Researcher: The target is ribosomal protein L7Ae from Bacillota: MDSKEKLLGTLGLCQRAGKLKSGEFAVLEAIRKKTAIMVIVSNDASDNTKKEFSDKCSYYKVPIYFYGTMDELGHAIGKDVRTSLAITDAGFAKTLIKNLLSEKSTEEM

The starting nanobody, numbered sequentially along its chain, is: QLQLVESGGGLVQAGGSMRLSCAASRNIILYFMGWHRQAPGKQRELVAKILGNVAFYADSVKGRFTISRDNTKNTVYLQMNSLKVEDTAVYYCAALDSYTNTYYWGQGTQVTVSS

A model of the two together, with the target as the first chain:
């Protein structure tokens, strides 16, 4: 089973349910308003973008994870490229975090 | 860069409880935080890990151990209940930075469970 396919598929479901914000400005707004339960940023985002999201998530106490490419994230939600996503639903966030925790155990080696 | 300091270990009788603490030198919201342990002559094994409000536990500790965190103190806890002799080990705090895929480790704290 491809754990990446599960994670990206869950992102697509989250988008269709209206529980996901995408795009830098919308995600930053969700962080500031505390509607973001977690944030995902692509690995191929610029260093400046990664730092900005890390700083904001740290300040507002929002979990952040770097995952995938901007092409993968955009395609998963039926959009063009996307560097950043905010999950606004606790149930979807829990599922996504479980998938990430399982992947990181494997990637440690 | 990130420094982790464990505390709270010691000697406890089987059936007892103990809480370990891991103080981090930076904001822990950015890291996957976890506890590992290594018994004498055995390989280090994962005990529990946490990101956000979601925790994962090794089967051997499910229902007995609870990982939690206090973001205001940059501290992660491991509450260990119903301790068994086989829980005897050095317990290490770990943090994973997903940006660099780098693990940071504390020096460990000894937990000894006597029958």
């Amino acid at each position: 089973m491809d754990s990446k396919e599960k994670l990206l598929g869950t992102l697509g479901l989250c988008q269709r349910a209206g529980k996901l914000k995408s795009g830098e400005f919308a995600v930053l707004e969700a962080i500031r308003k505390k509607t973001a339960i977690m944030v995902i940023v692509s690995n191929d985002a610029s260093d400046n973008t990664k730092k900005e999201f890390s700083d904001k998530c740290s300040y507002y106490k929002v979990p952040i994870y770097f995952y995938g490419t901007m092409d993968e994230l955009g395609h998963a939600i039926g959009k063009d490229v996307r560097t950043s996503l905010a999950i606004t639903d606790a149930g979807f966030a829990k599922t996504l975090i479980k998938n990430l925790l399982s992947e990181k155990s494997t990637e440690e080696m | 860069q990130l420094q982790l300091v464990e505390s709270g270990g010691g000697l406890v009788q089987a059936g007892g409880s103990m809480r370990l603490s891991c103080a981090a030198s930076r904001n822990i919201i950015l890291y996957f935080m976890g506890w590992h342990r290594q018994a004498p002559g055995k390989q280090r094994e994962l005990v529990a890990k946490i990101l956000g409000n979601v925790a994962f536990y090794a089967d051997s500790v499910k229902g007995r151990f609870t990982i939690s965190r206090d973001n205001t103190k940059n501290t992660v806890y491991l509450q260990m209940n119903s301790l068994k002799v086989e829980d005897t080990a050095v317990y290490y705090c770990a943090a994973l930075d997903s940006y660099t895929n780098t693990y940071y480790w504390g020096q460990g704290t000894q937990v000894t469970v006597s029958s």

Modeller: All structures and changes in binding here are computational predictions, not laboratory measurements.

Researcher: What does F to E at binder position 56, in CDR2, do?

Modeller: F56 only grazes target L101. The swap is predicted to be neutral, so the starting design remains the running best. E56 rests against L101, and the tolerance of such different side chains suggests that this position contributes little.

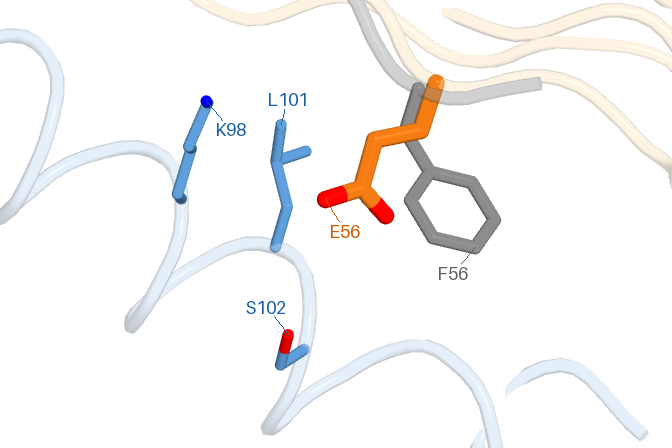
F to E at position 56, with the old side chain gray, the new one orange and target K98, L101 and S102 blue. In every panel, a dashed line is a polar contact in that particular model; the description keeps to bonds found in a majority of the models.

Researcher: And L to S at position 30, in CDR1?

Modeller: L30 lies against S54 in a target helix. Predicted binding is greatly improved, and this variant becomes the running best. S30 contacts target I64 and hydrogen-bonds to its backbone. Binder L51 gains target Y65 and L100, and binder V54 gains K98, while binder N27 and I29 lose target S58. The small polar side chain probably suits the exposed strand backbone and lets CDR2 settle closer.

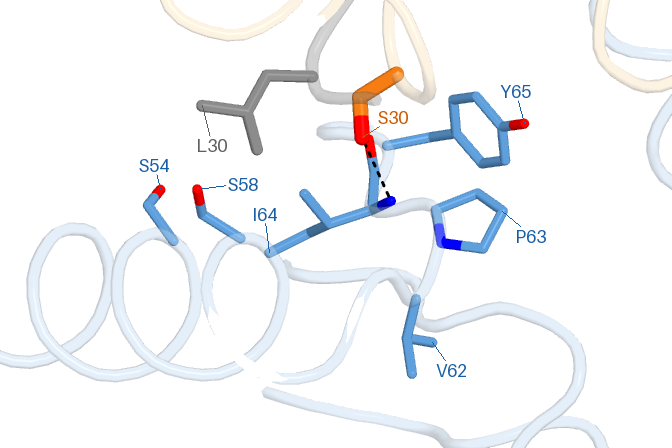
L to S at position 30, near target S54, P63, I64 and Y65.

Researcher: What about V to W at position 54, in CDR2?

Modeller: V54 touches K94, I97, K98 and L101 along a target helix. The swap is expected to reduce affinity sharply. Tryptophan keeps K94 and I97 but loses the others, although binder F32 gains target Y65. A compact side chain seems to fit this helical surface better than a broad ring.

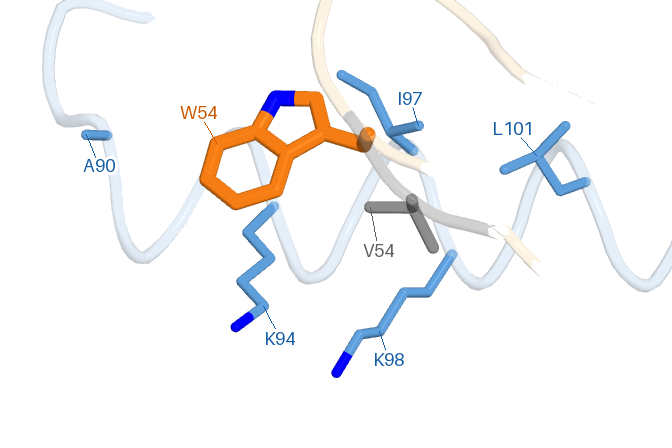
V to W at position 54, beside target K94, I97, K98 and L101.

Researcher: How does S to W at position 98, in CDR3, fare?

Modeller: S98 hydrogen-bonds to the backbone of F66 in a target strand. The predicted effect is strongly negative. W98 keeps that bond and adds contacts with target Y65, F66, L100 and K104. However, binder F32 loses target L100, and binder K49 loses its bond to the L101 backbone. The ring may make its contacts by displacing more useful ones.

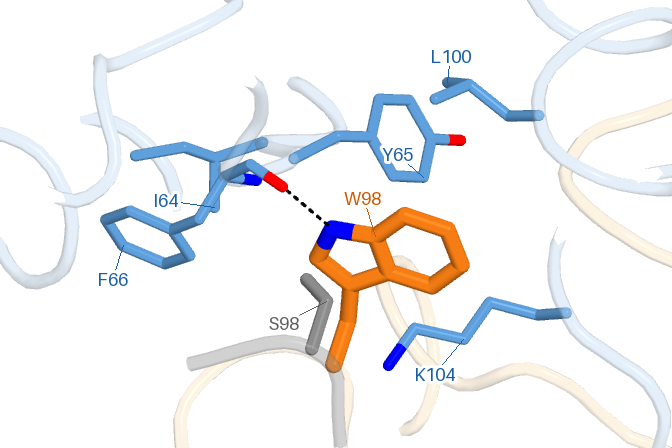
S to W at position 98, among target Y65, F66, L100 and K104.

Researcher: What happens with F to Y at position 32, in CDR1?

Modeller: F32 sits against target L100, L101 and S105. This swap is predicted to be beneficial and joins the running best. Y32 keeps both leucines and touches K104 instead of S105. Binder K49 picks up S105, while binder V54 loses target K94. The hydroxyl may suit the polar border of this hydrophobic patch, though it shows no hydrogen bond to the target.

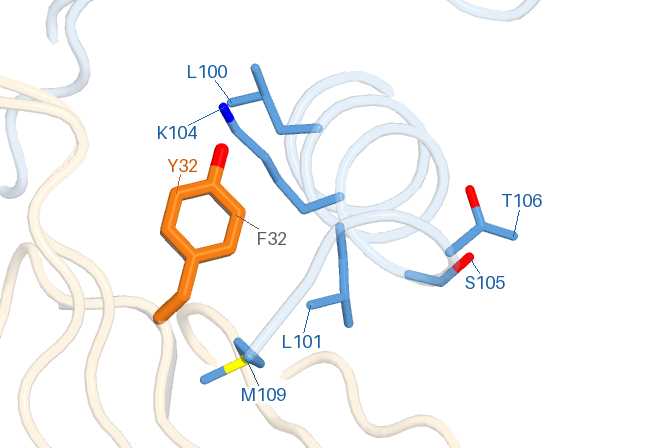
F to Y at position 32, with target L100, L101, K104 and S105.

Researcher: And Y to R at position 99, in CDR3?

Modeller: Y99 contacts target K50 and F66. Predicted binding is essentially unchanged, and the running best keeps tyrosine. Arginine retains F66 but not K50, which suggests that neither the ring nor the K50 contact is essential.

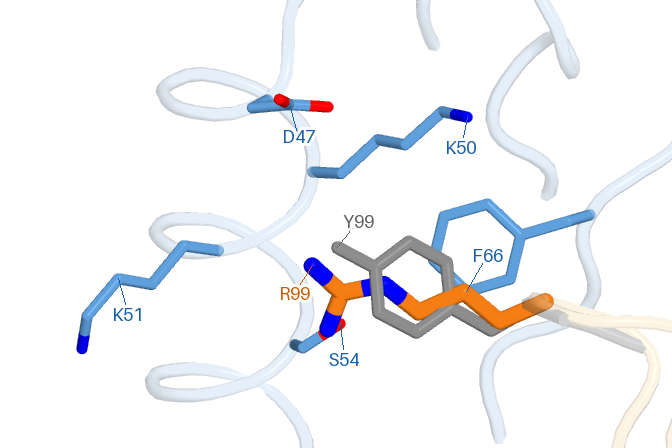
Y to R at position 99, near target D47, K50 and F66.

Researcher: What about S to Y at position 30, S to Y at 98 and Y to K at 103 together?

Modeller: S30 and S98 bond to the backbone of target I64 and F66 respectively, and Y103, in CDR3, touches target E108. The combination is predicted to be very harmful. No reliable bound arrangement emerges, so new contacts cannot be described. Bulky rings might crowd the target strand, but no single swap can be blamed.

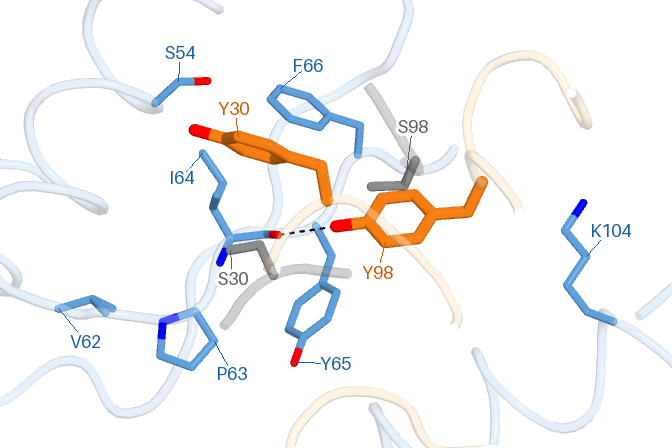
S to Y at positions 98 and 30, with target P63, I64, Y65 and F66.

Researcher: And S to Q at position 30, with L to F at 51 and Y to D at 99?

Modeller: S30 bonds to target I64, and Y99 touches target K50 and F66. L51, in CDR2, nestles among target Y65, I97, L100 and L101. Predicted binding is greatly reduced. The binder's placement is uncertain, perhaps because all three binding loops are disturbed at once, and the individual effects cannot be separated.

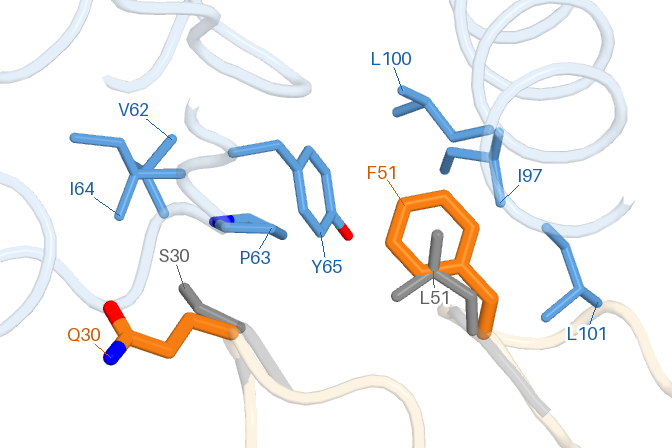
L to F at position 51 and S to Q at 30, overlaid on the earlier pose near target I64, Y65, I97 and L100.

Researcher: What does L to I at position 51 do alone?

Modeller: L51 meets the target's hydrophobic cluster of Y65, I97, L100 and L101. The swap is predicted to be strongly deleterious. Isoleucine touches the same residues and binder F56 gains L101, but binder Y32 loses both leucines and binder K49 loses its bond to target S105. Branching nearer the backbone may unsettle these neighbours, so shape appears to matter as well as hydrophobicity.

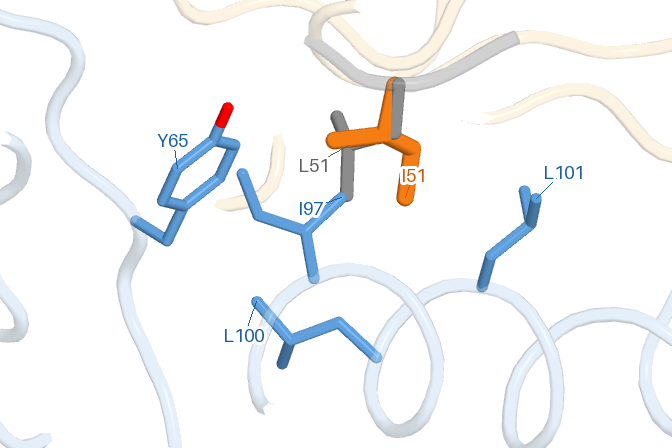
L to I at position 51, among target Y65, I97, L100 and L101.

Researcher: How about K to H at position 49, in CDR2?

Modeller: K49 touches target L101 and S105, hydrogen-bonding to S105 and to the L101 backbone. Histidine is expected to reduce affinity greatly. It keeps those contacts and the S105 bond and adds target K104, but the backbone bond disappears. Lysine's long reach and charged amine probably suit a carbonyl at the end of this helix.

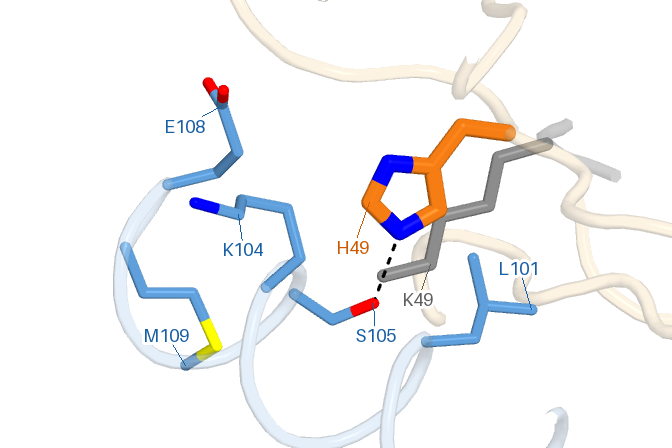
K to H at position 49, beside target L101, K104 and S105.

Researcher: And A to V at position 55, also in CDR2?

Modeller: A55 just brushes target L101. The predicted effect is negative. V55 has no lasting target contact, binder K49 loses target S105, and binder Y103 trades target E108 for a bond to the S105 backbone. The added bulk may act indirectly, by shifting nearby residues.

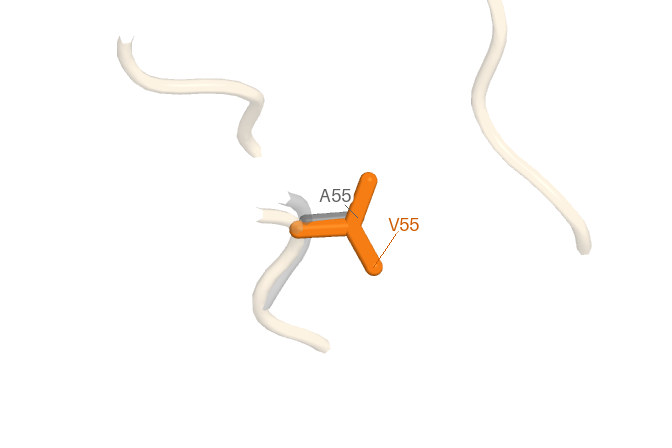
A to V at position 55, with the old binder overlaid on the new pose and no target residue close enough to draw.

Researcher: What about A to M at position 95, in CDR3?

Modeller: A95 makes no consistent contact with the target. The swap is predicted to be harmful. Methionine makes none either, but binder N101 loses its hydrogen bond to target K104. The longer side chain might alter how CDR3 lies.

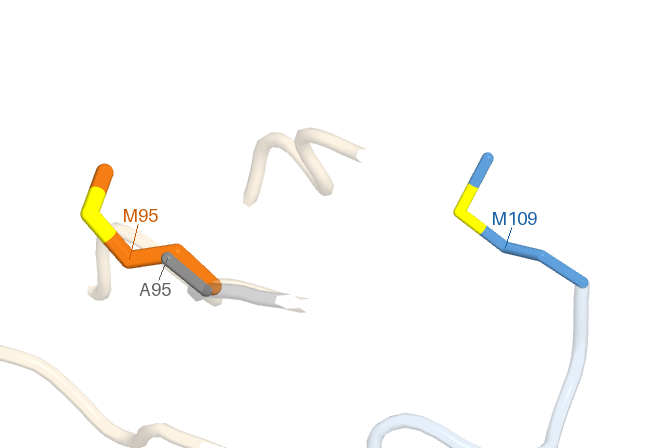
A to M at position 95, with target M109.

Researcher: How does I to F at position 29, in CDR1, fare?

Modeller: I29 rests on P63 in a target loop. Predicted binding is reduced. F29 keeps P63 and also reaches target K61 and V62, so the contacts do not explain the result.

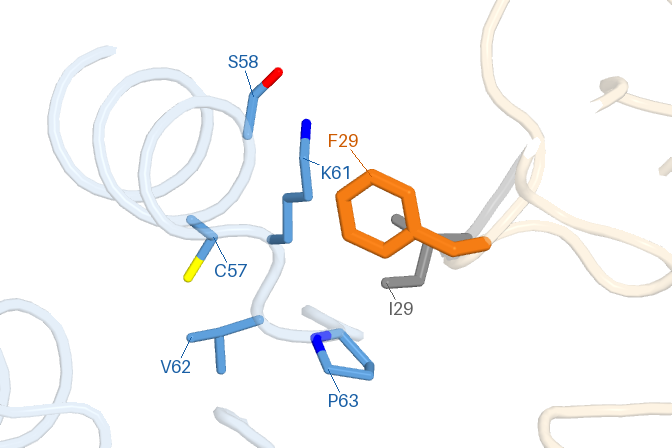
I to F at position 29, beside target K61, V62 and P63.

Researcher: And K to L at position 49?

Modeller: K49 bonds to target S105 and the backbone of L101. Leucine is predicted to be highly deleterious, and the model cannot place the variant reliably. Its side chain cannot hydrogen-bond, so, as with histidine, losing the backbone bond is a plausible cause.

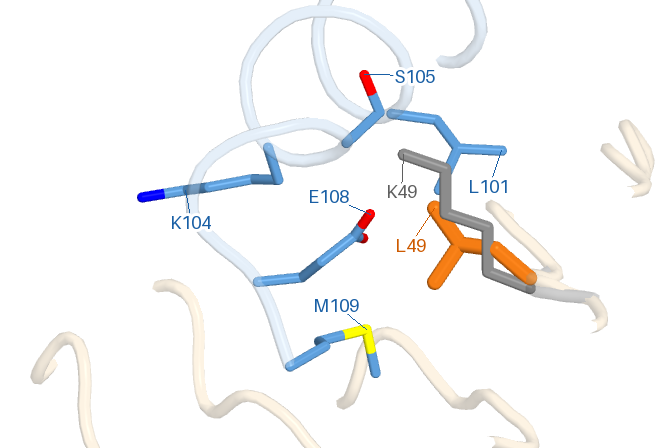
K to L at position 49, overlaid on the earlier pose near target L101, K104 and S105.

Researcher: What does L to Y at position 51 do?

Modeller: L51 bridges Y65 on the target strand and I97, L100 and L101 on the helix. The predicted effect is strongly negative, with no trustworthy arrangement to inspect. Taken with isoleucine, this suggests a site closely matched to leucine, where a larger ring with a polar tip fits poorly.

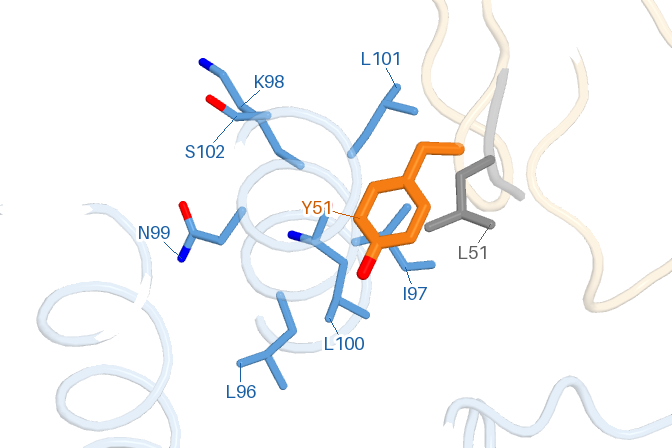
L to Y at position 51, overlaid on the earlier pose near target I97, L100 and L101.

Researcher: And Y to W at position 32?

Modeller: Y32 lies against target L100, L101 and K104. This swap is expected to reduce affinity substantially. The binder shifts, leaving W32 without a stable target contact, and binder I29 and S30 lose target P63 and I64. The site seems to accommodate the single ring of phenylalanine or tyrosine, but not tryptophan's fused rings.

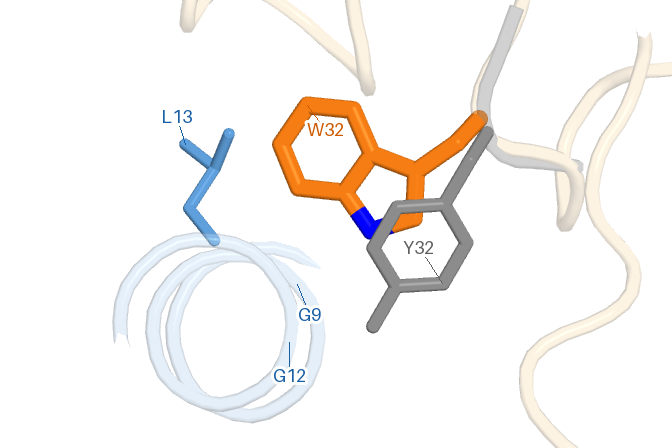
Y to W at position 32, with the old binder overlaid on the new pose and target G9, G12 and L13.

Researcher: What about G to S at position 52, L to Y at 96 and Y to N at 103 together?

Modeller: G52, in CDR2, scarcely reaches target Y65 and I97. In CDR3, L96 touches target K104 and Y103 touches target E108. The combination is predicted to be helpful and becomes the running best. S52 rests on I97, Y96 keeps K104, and N103 bonds to the E108 backbone. Binder S98 and Y99 gain contacts with target F66 and S54 respectively, while binder N101 loses its bond to K104. Closer packing and the new backbone bond may both contribute, but no swap is isolated.

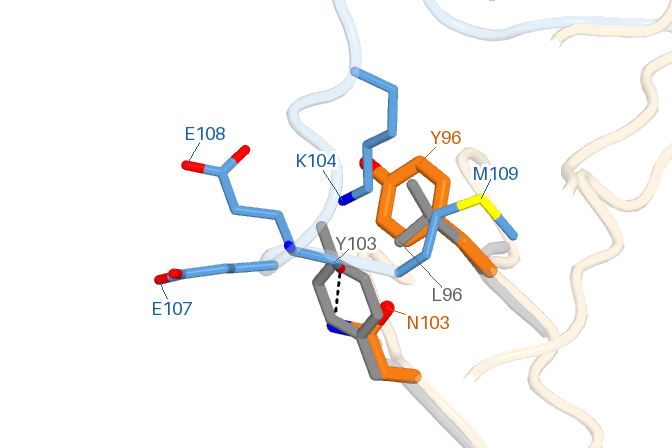
Y to N at position 103 and L to Y at 96, with target K104, E107, E108 and M109.

Researcher: And S to G at position 30, Y to P at 96 and Y to G at 99?

Modeller: S30 bonds to target I64, Y96 touches target K104, and Y99 meets target K50, S54 and F66. Predicted binding is severely reduced, and no dependable complex emerges. Glycine removes side chains and proline restricts the backbone, so lost contacts or altered loops could be responsible.

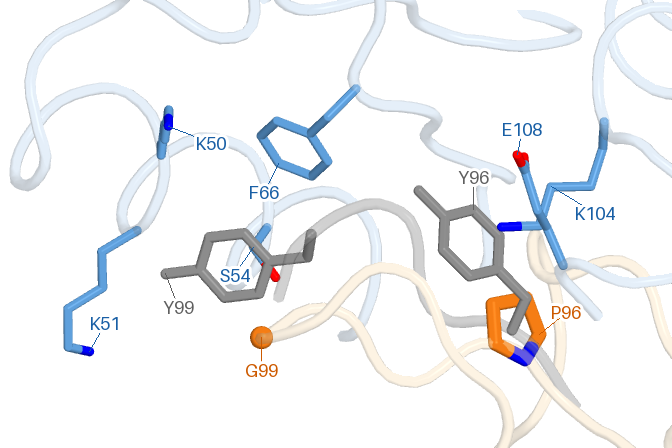
Y to G at position 99 and Y to P at 96, overlaid on the earlier pose near target K50, S54, F66 and K104.

Researcher: Which design is best overall?

Modeller: It carries L to S at position 30, F to Y at 32, G to S at 52, L to Y at 96 and Y to N at 103. Its predicted binding is greatly improved over the start, and its interface is modelled with confidence. Its sequence is: QLQLVESGGGLVQAGGSMRLSCAASRNIISYYMGWHRQAPGKQRELVAKILSNVAFYADSVKGRFTISRDNTKNTVYLQMNSLKVEDTAVYYCAAYDSYTNTNYWGQGTQVTVSS

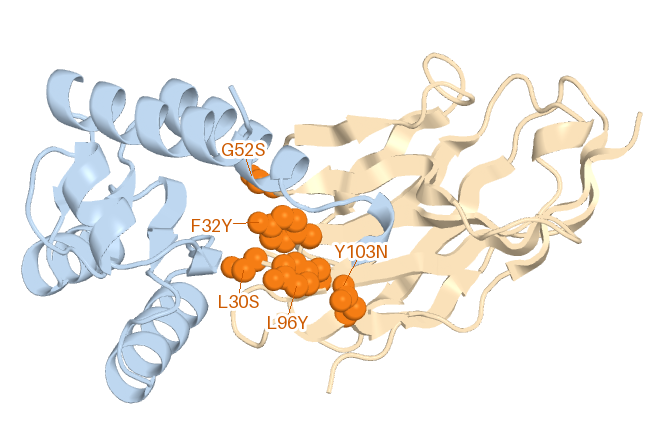
The whole final complex, with the target pale blue, the binder pale orange and side chains that differ from the start as orange spheres.

Researcher: What does this target want from a binder?

Modeller: The predictions favor a close fit to the target's hydrophobic patch at Y65, I97, L100 and L101, using binder leucine at 51, a compact valine at 54 and a single aromatic ring, preferably tyrosine, at 32. Around that patch, they favor hydrogen bonds to the target backbone: small serines at 30 and 98 reaching I64 and F66, and lysine at 49 reaching L101. Binder S52, Y96 and N103 are favored as a set, while positions 56 and 99 each tolerate the charged residue tried there alone.

They disfavor tryptophan at binder positions 32, 54 and 98, replacing K49 or L51, and added bulk at 29, 55 or 95. Extra contacts alone do not improve predicted binding, so a new side chain should also preserve its neighbours' packing and backbone bonds.